# Substitutions in a minibinder against an archaeal OB domain-containing protein

A glycine, the one residue without a side chain, sits midway along a lysine-rich strand of the target, an OB domain-containing protein from Archaea. A 92-residue minibinder lays its first strand alongside it. Every structure and binding effect described here is computed, not measured.

Target: MYEDTKRKLEENEGNTISIVGIISSIIWQHMLIHDDRHPEINYIDLENGFQLVVYTDKEINCEDEIEIIGKVIKVKGSKNPRSKLSDEYCEFQLIADSWKCI

Starting binder: MEFEKLAALVLRRVDEAGDSMGFDLVEFMFYEFEKDGLVNYLANLVFRLVDGGGNEKIRRVEFRDKAPNDSDAEAQKVLDRLLAKIKEVLSQ

Backbone model:
């Protein structure tokens, strides 16, 4: 379930996809970027506990489910300059083209 | 350049740049992502200097850049620009 969602995102890096979720009430740590054309950061809970970061041009104001159409990006990161174990990881996120309340 | 290799190079070079100016690098964040046919880079660095009188200086470097691709040549240009930004910030 969670692995299926991660695999779908990974397989669609650079592609436009459609997802359905709800605004998260509890926000987990993420590798946040900045995009001038999509400055609003939204945290979307998908099925099976996956929380997706979605960048939009305007705030999402849905009370229930949201269908979001957007392009998958992969953020690669490195942290911990003083650790002997260099942590390198990636996170898949979405740059939204559009969204609508369902 | 592969991100793992670039991140290691960036870390070493920014740490050395800080050291040469008396600053310790205490936070390091370096991200890469592709969007609209460009490779985007984001770095957030925190440097700390404690002088001989026990006074503490904190300097933050916020850096964003874009490259046409992730070739070694373009990655080196990004690194050079980051190092220039570090020297600018730490020289204030």
């Amino acid at each position: 379930m969670y692995e299926d969602t991660k695999r779908k995102l990974e397989e669609n890096e650079g592609n436009t996809i459609s997802i359905v979720g709800i605004i998260s009430s509890i926000i987990w740590q993420h590798m946040l970027i900045h995009d001038d054309r999509h400055p609003e950061i939204n945290y979307i809970d998908l099925e099976n506990g996956f929380q997706l970061v979605v960048y939009t041009d305007k705030e999402i104001n849905c009370e229930d489910e949201i269908e979001i159409i957007g392009k998958v990006i992969k953020v690669k990161g490195s942290k911990n300059p003083r650790s002997k174990l260099s942590d390198e990881y990636c996170e898949f996120q979405l740059i939204a083209d559009s969204w609508k309340c369902i | 350049m592969e991100f793992e290799k670039l991140a290691a190079l960036v870390l070493r070079r920014v740490d050395e740049a800080g050291d040469s100016m008396g600053f310790d690098l205490v936070e390091f964040m370096f991200y890469e992502f592709e969007k609209d046919g460009l490779v985007n880079y984001l770095a957030n660095l925190v440097f700390r200097l404690v002088d001989g009188g026990g006074n503490e200086k904190i300097r933050r470097v916020e850096f964003r850049d874009k490259a046409p691709n992730d070739s070694d040549a373009e990655a080196q240009k990004v690194l050079d620009r980051l190092l220039a930004k570090i020297k600018e910030v730490l020289s204030q």

## Y to W at position 31

Problem. Y31, on the binder's first strand, rests against target M31, V75 and G77. Is a mutant with W here predicted to bind worse than the start?

Solution. Yes, far worse. No reliable bound arrangement emerges, perhaps because the larger ring does not fit.

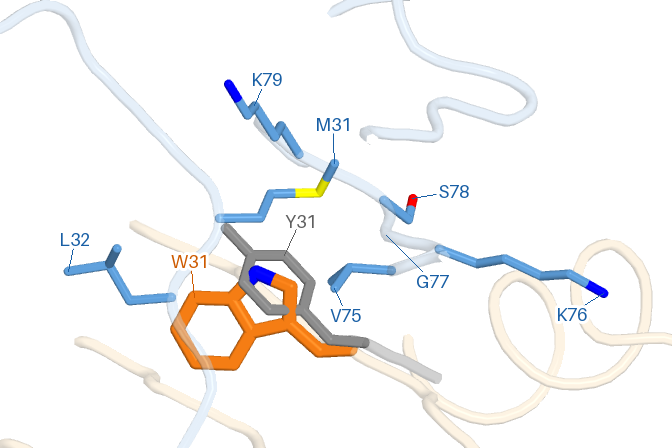
Y (gray) to W (orange) at position 31, with target residues, including M31, V75 and G77, in blue. The close-ups each come from a single predicted structure, whose polar contacts are dashed; some don't hold up in repeat predictions, and the text doesn't count them.

## D to Q at position 15

Problem. Binder D15, in the first helix, has no stable target contact. Which is predicted to bind more tightly, the Q mutant or the start?

Solution. Neither; they look equivalent. Glutamine only grazes target P81, probably too lightly to matter.

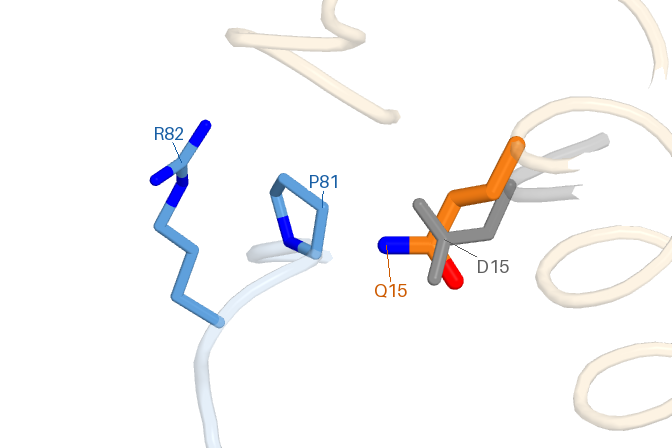
D to Q at position 15, with target P81 and R82.

## K to L at position 35

Problem. Binder K35, on the first strand, lies against target D35 and I95 and forms a salt bridge with that aspartate. Would the L mutant outcompete the start?

Solution. Yes, it is predicted to, and it becomes the best design so far. Leucine touches both residues without the salt bridge, suggesting that nonpolar contact with target I95 is worth more than the charge pair.

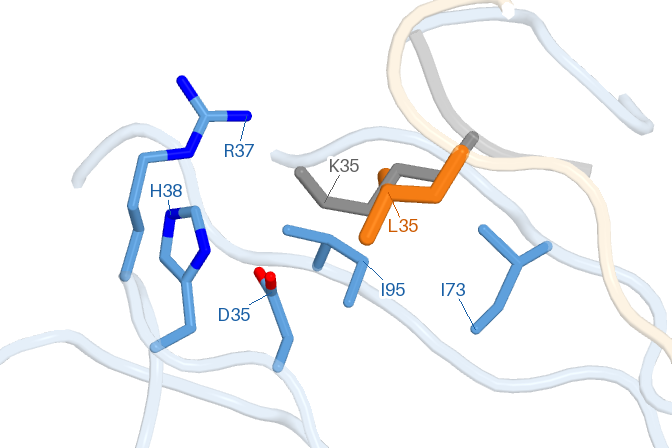
K to L at position 35, with target D35, I73 and I95.

## F to L at position 28

Problem. Binder F28, on the first strand, contacts target S78, K79 and P81, with a backbone hydrogen bond to N80. Is the L mutant expected to bind worse than the best design so far?

Solution. No, about equally, and F stays. Leucine touches only target P81, so a smaller hydrophobic group apparently suffices.

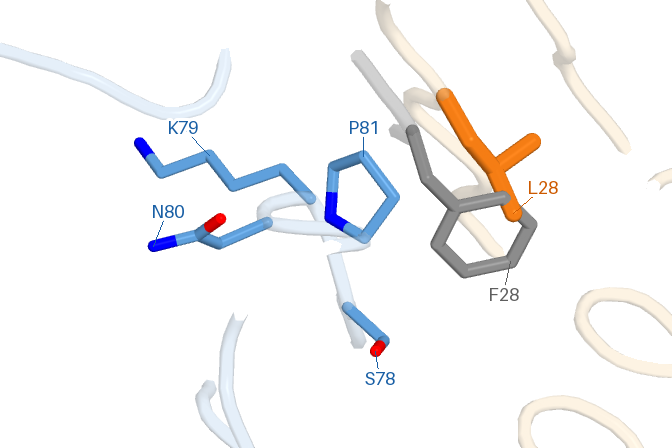
F to L at position 28, with target S78 through P81.

## E to R at position 32

Problem. Binder E32, on the first strand, meets target K76 through a backbone hydrogen bond and a salt bridge. Which should bind more tightly, the R mutant or the best design so far?

Solution. The prediction favors the existing design. Arginine keeps the backbone bond but loses the salt bridge, and may repel the lysine. Elsewhere, binder L11 leaves target P81 and binder R64 rearranges its contacts.

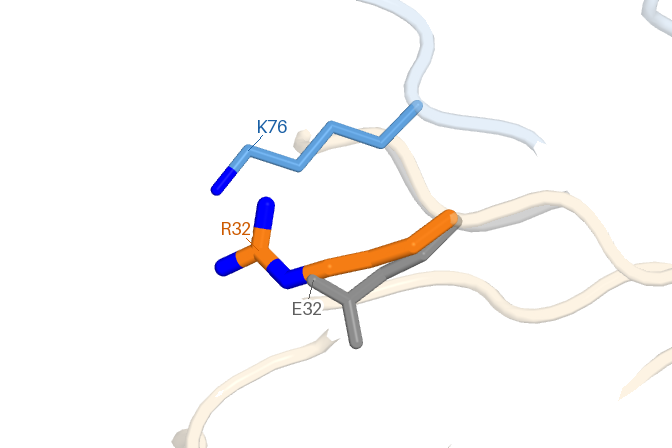
E to R at position 32, with target K76.

## R to N at position 64

Problem. Binder R64, on the third strand, leans on target H34 and pairs with target D36. Would the N mutant outcompete the best design so far?

Solution. Plausibly not; they are modelled as evenly matched, and R stays. Asparagine makes no lasting contact, and the salt bridge from binder E32 to target K76 also goes, so both charge pairs seem dispensable.

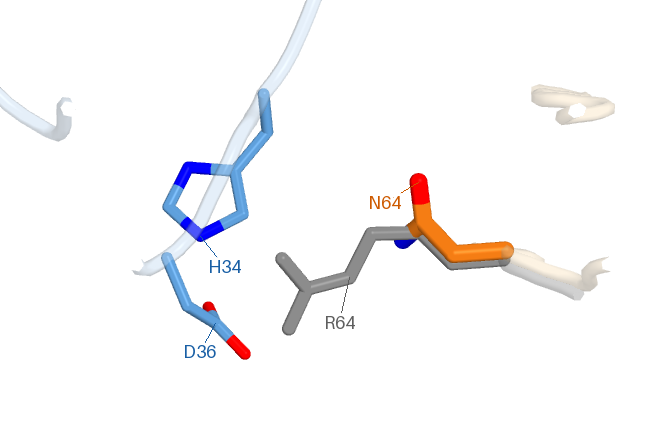
R to N at position 64, with target H34 and D36.

## L to A at position 35

Problem. Binder L35 sits against target D35 and I95. Is the A mutant predicted to bind worse than the best design so far?

Solution. Yes, worse, so L stays. Alanine scarcely reaches either residue, which suggests that this position needs bulk as well as nonpolar character.

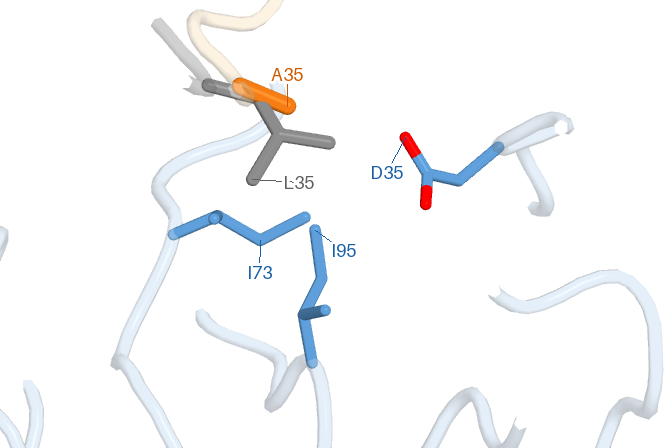
L to A at position 35, with target D35, I73 and I95.

## F to Y at position 33

Problem. Binder F33, on the first strand, covers target I33 and V75. Which is expected to bind more tightly, the Y mutant or the best design so far?

Solution. Neither, so F stays. Tyrosine keeps both contacts and adds a hydrogen bond to the backbone of target H34, which may only repay the cost of taking its hydroxyl out of water.

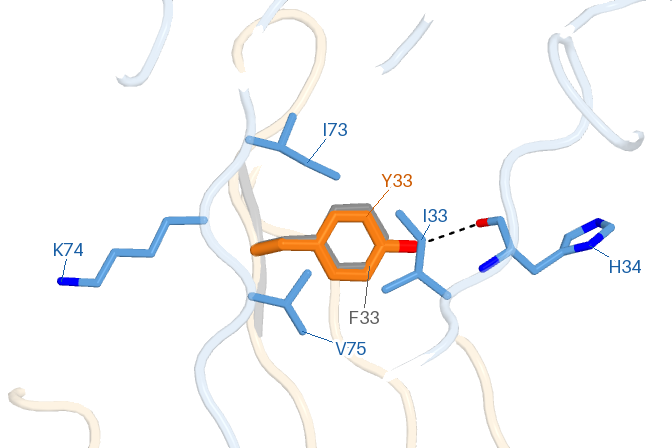
F to Y at position 33, with target I33, H34 and V75.

## F to Q at position 3

Problem. Binder F3, in the first helix, lies across target K76, G77 and S78. Would the Q mutant outcompete the best design so far?

Solution. No, it is predicted to lose by a wide margin, and its placement on the target is uncertain. A flat ring probably covers the backbone around the glycine in a way that flexible, polar glutamine cannot.

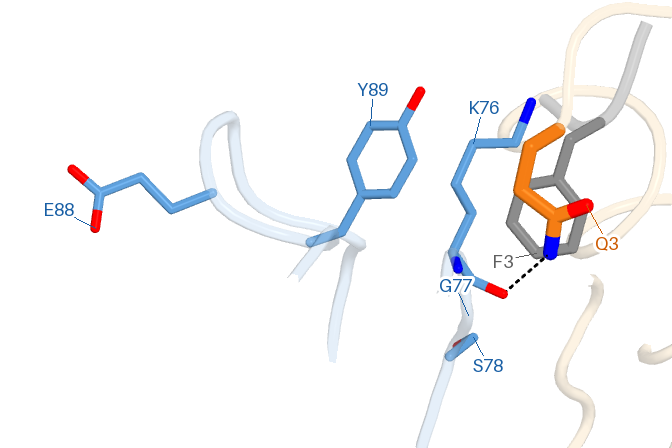
F to Q at position 3, with target K76, G77 and S78.

## V to A at position 26

Problem. Binder V26, on the first strand, just brushes target R82. Is the A mutant expected to bind worse than the best design so far?

Solution. No, about equally, and V stays. Alanine has no regular target partner, and binder E4 and F28 shed some contacts, apparently at little cost.

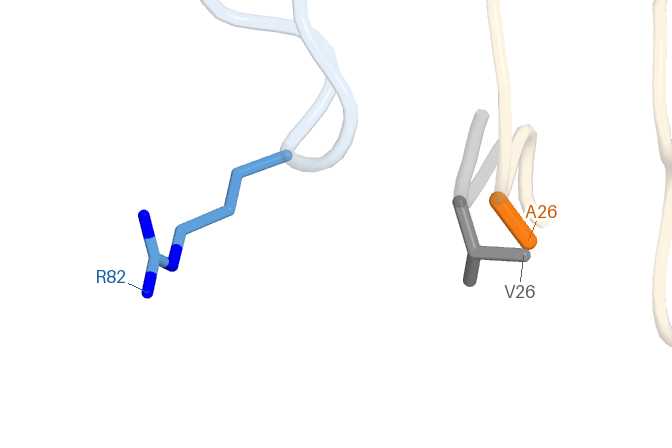
V to A at position 26, with target R82.

## F to W at position 33

Problem. Binder F33 rests on the hydrophobic target pair I33 and V75. Which is predicted to bind more tightly, the W mutant or the best design so far?

Solution. The mutant, which becomes the best design so far and retains L35. Tryptophan meets the same pair and probably covers it more fully. The gain comes even though binder E32 and R64 lose their salt bridges.

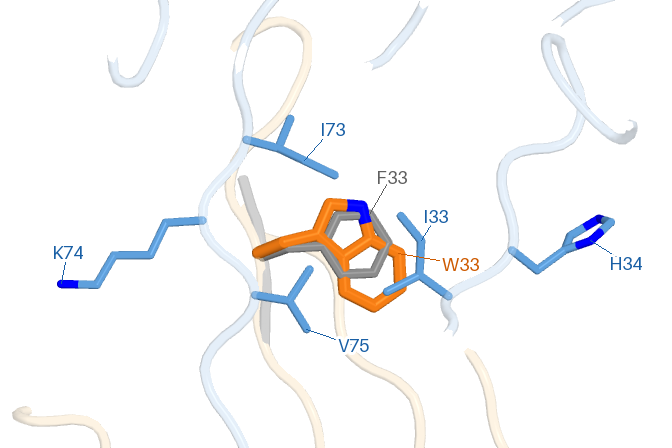
F to W at position 33, with target I33 and V75.

## V to E at position 26

Problem. Binder V26 now makes glancing contact with target N80. Would the E mutant outcompete the best design so far?

Solution. Plausibly not; the predictions are about level, and V stays. Glutamate finds no consistent partner, again suggesting that this position contributes little.

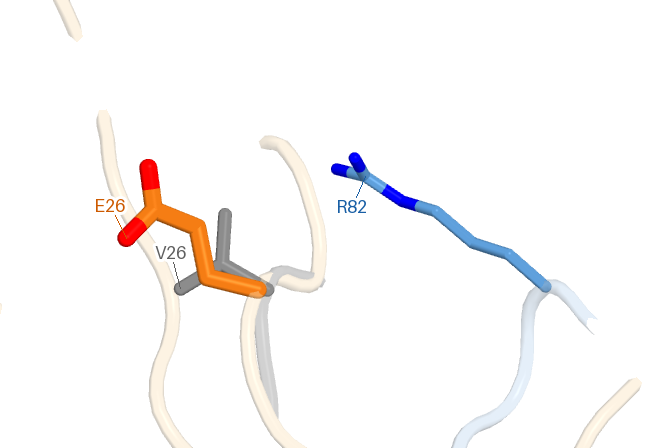
V to E at position 26, with target R82.

## D to K at position 70

Problem. Binder D70, in a loop, makes no persistent target contact. Is the K mutant predicted to bind worse than the best design so far?

Solution. No, about equally, and D stays. The lysine comes near the like charge of target K76, but a loop may leave it enough freedom to ease the repulsion.

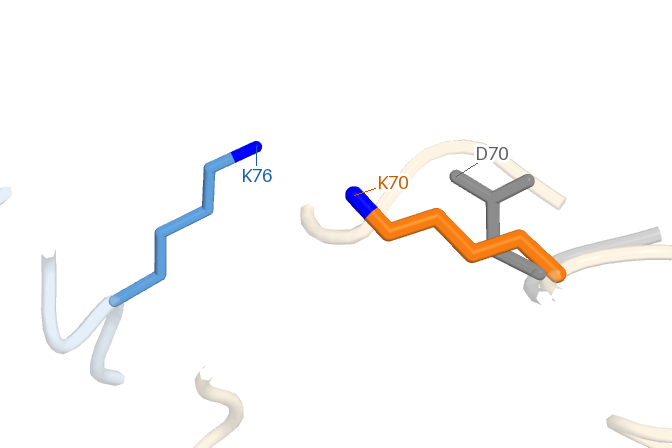
D to K at position 70, with target K76.

## F to S at position 30

Problem. Binder F30, on the first strand, shares a backbone hydrogen bond with target S78. Which is expected to bind more tightly, the S mutant or the best design so far?

Solution. The existing design, by far. The mutant cannot be placed reliably on the target. The contacts do not explain this, since serine has the same backbone, but the ring may support the binder's own fold.

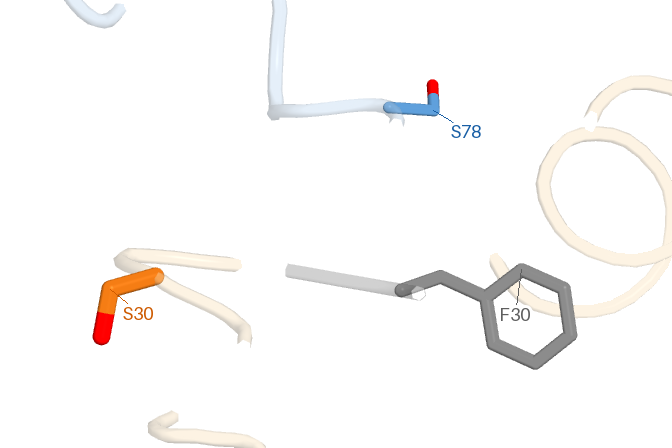
F to S at position 30, laid onto the earlier design's pose, with target S78.

## F to E at position 28

Problem. Binder F28 now touches target S78 and K79 and bonds to the backbone of N80. Would the E mutant outcompete the best design so far?

Solution. No, it is predicted to lose heavily. Glutamate gives up those contacts for a salt bridge with target R82, which binder D15 also engages. The new charge pairs seem a poor replacement for nonpolar packing.

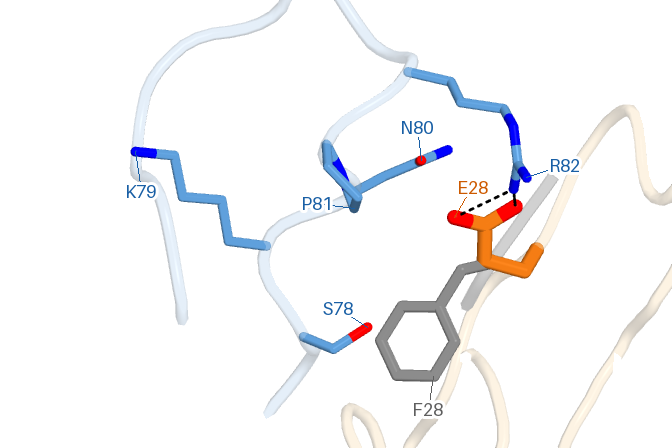
F to E at position 28, with target S78 through R82.

## F to L at position 28, alongside W33

Problem. With W33 in the binder, F28 contacts target S78, K79 and N80. Is the L mutant expected to bind worse than the best design so far?

Solution. No, about equally, and F stays. Leucine again settles against target P81, so hydrophobic character appears to matter more here than an aromatic ring.

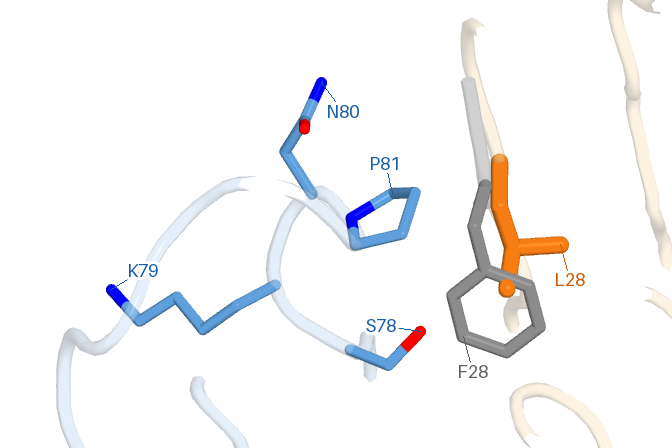
F to L at position 28, with target S78 through P81.

## What this target wants

The best design overall combines K to L at position 35 with F to W at position 33. It is predicted to bind far better than the start, with a confidently modelled interface.

Final binder: MEFEKLAALVLRRVDEAGDSMGFDLVEFMFYEWELDGLVNYLANLVFRLVDGGGNEKIRRVEFRDKAPNDSDAEAQKVLDRLLAKIKEVLSQ

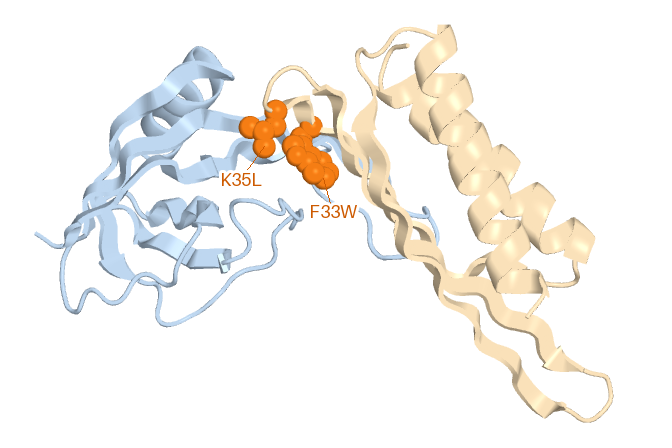
The final complex, target pale blue and binder pale orange, with the changed side chains L35 and W33 as orange spheres.

The predictions favor a binder strand whose backbone, at positions 28, 30 and 32, pairs with target N80, S78 and K76, surrounded by well-sized hydrophobic side chains. On the binder they favor F3 over target G77, Y31 against target M31 and V75, W33 over target I33 and V75, and L35 against target I95. Position 28 accepts F or L, and position 30 is best left as F.

Individual salt bridges seem to matter less, and the substitutions tried at binder positions 15, 26, 64 and 70 make little computed difference. The predictions argue against polar replacements for the phenylalanines at 3, 28 and 30, a larger ring at 31, a positive charge at 32 and a small side chain at 35.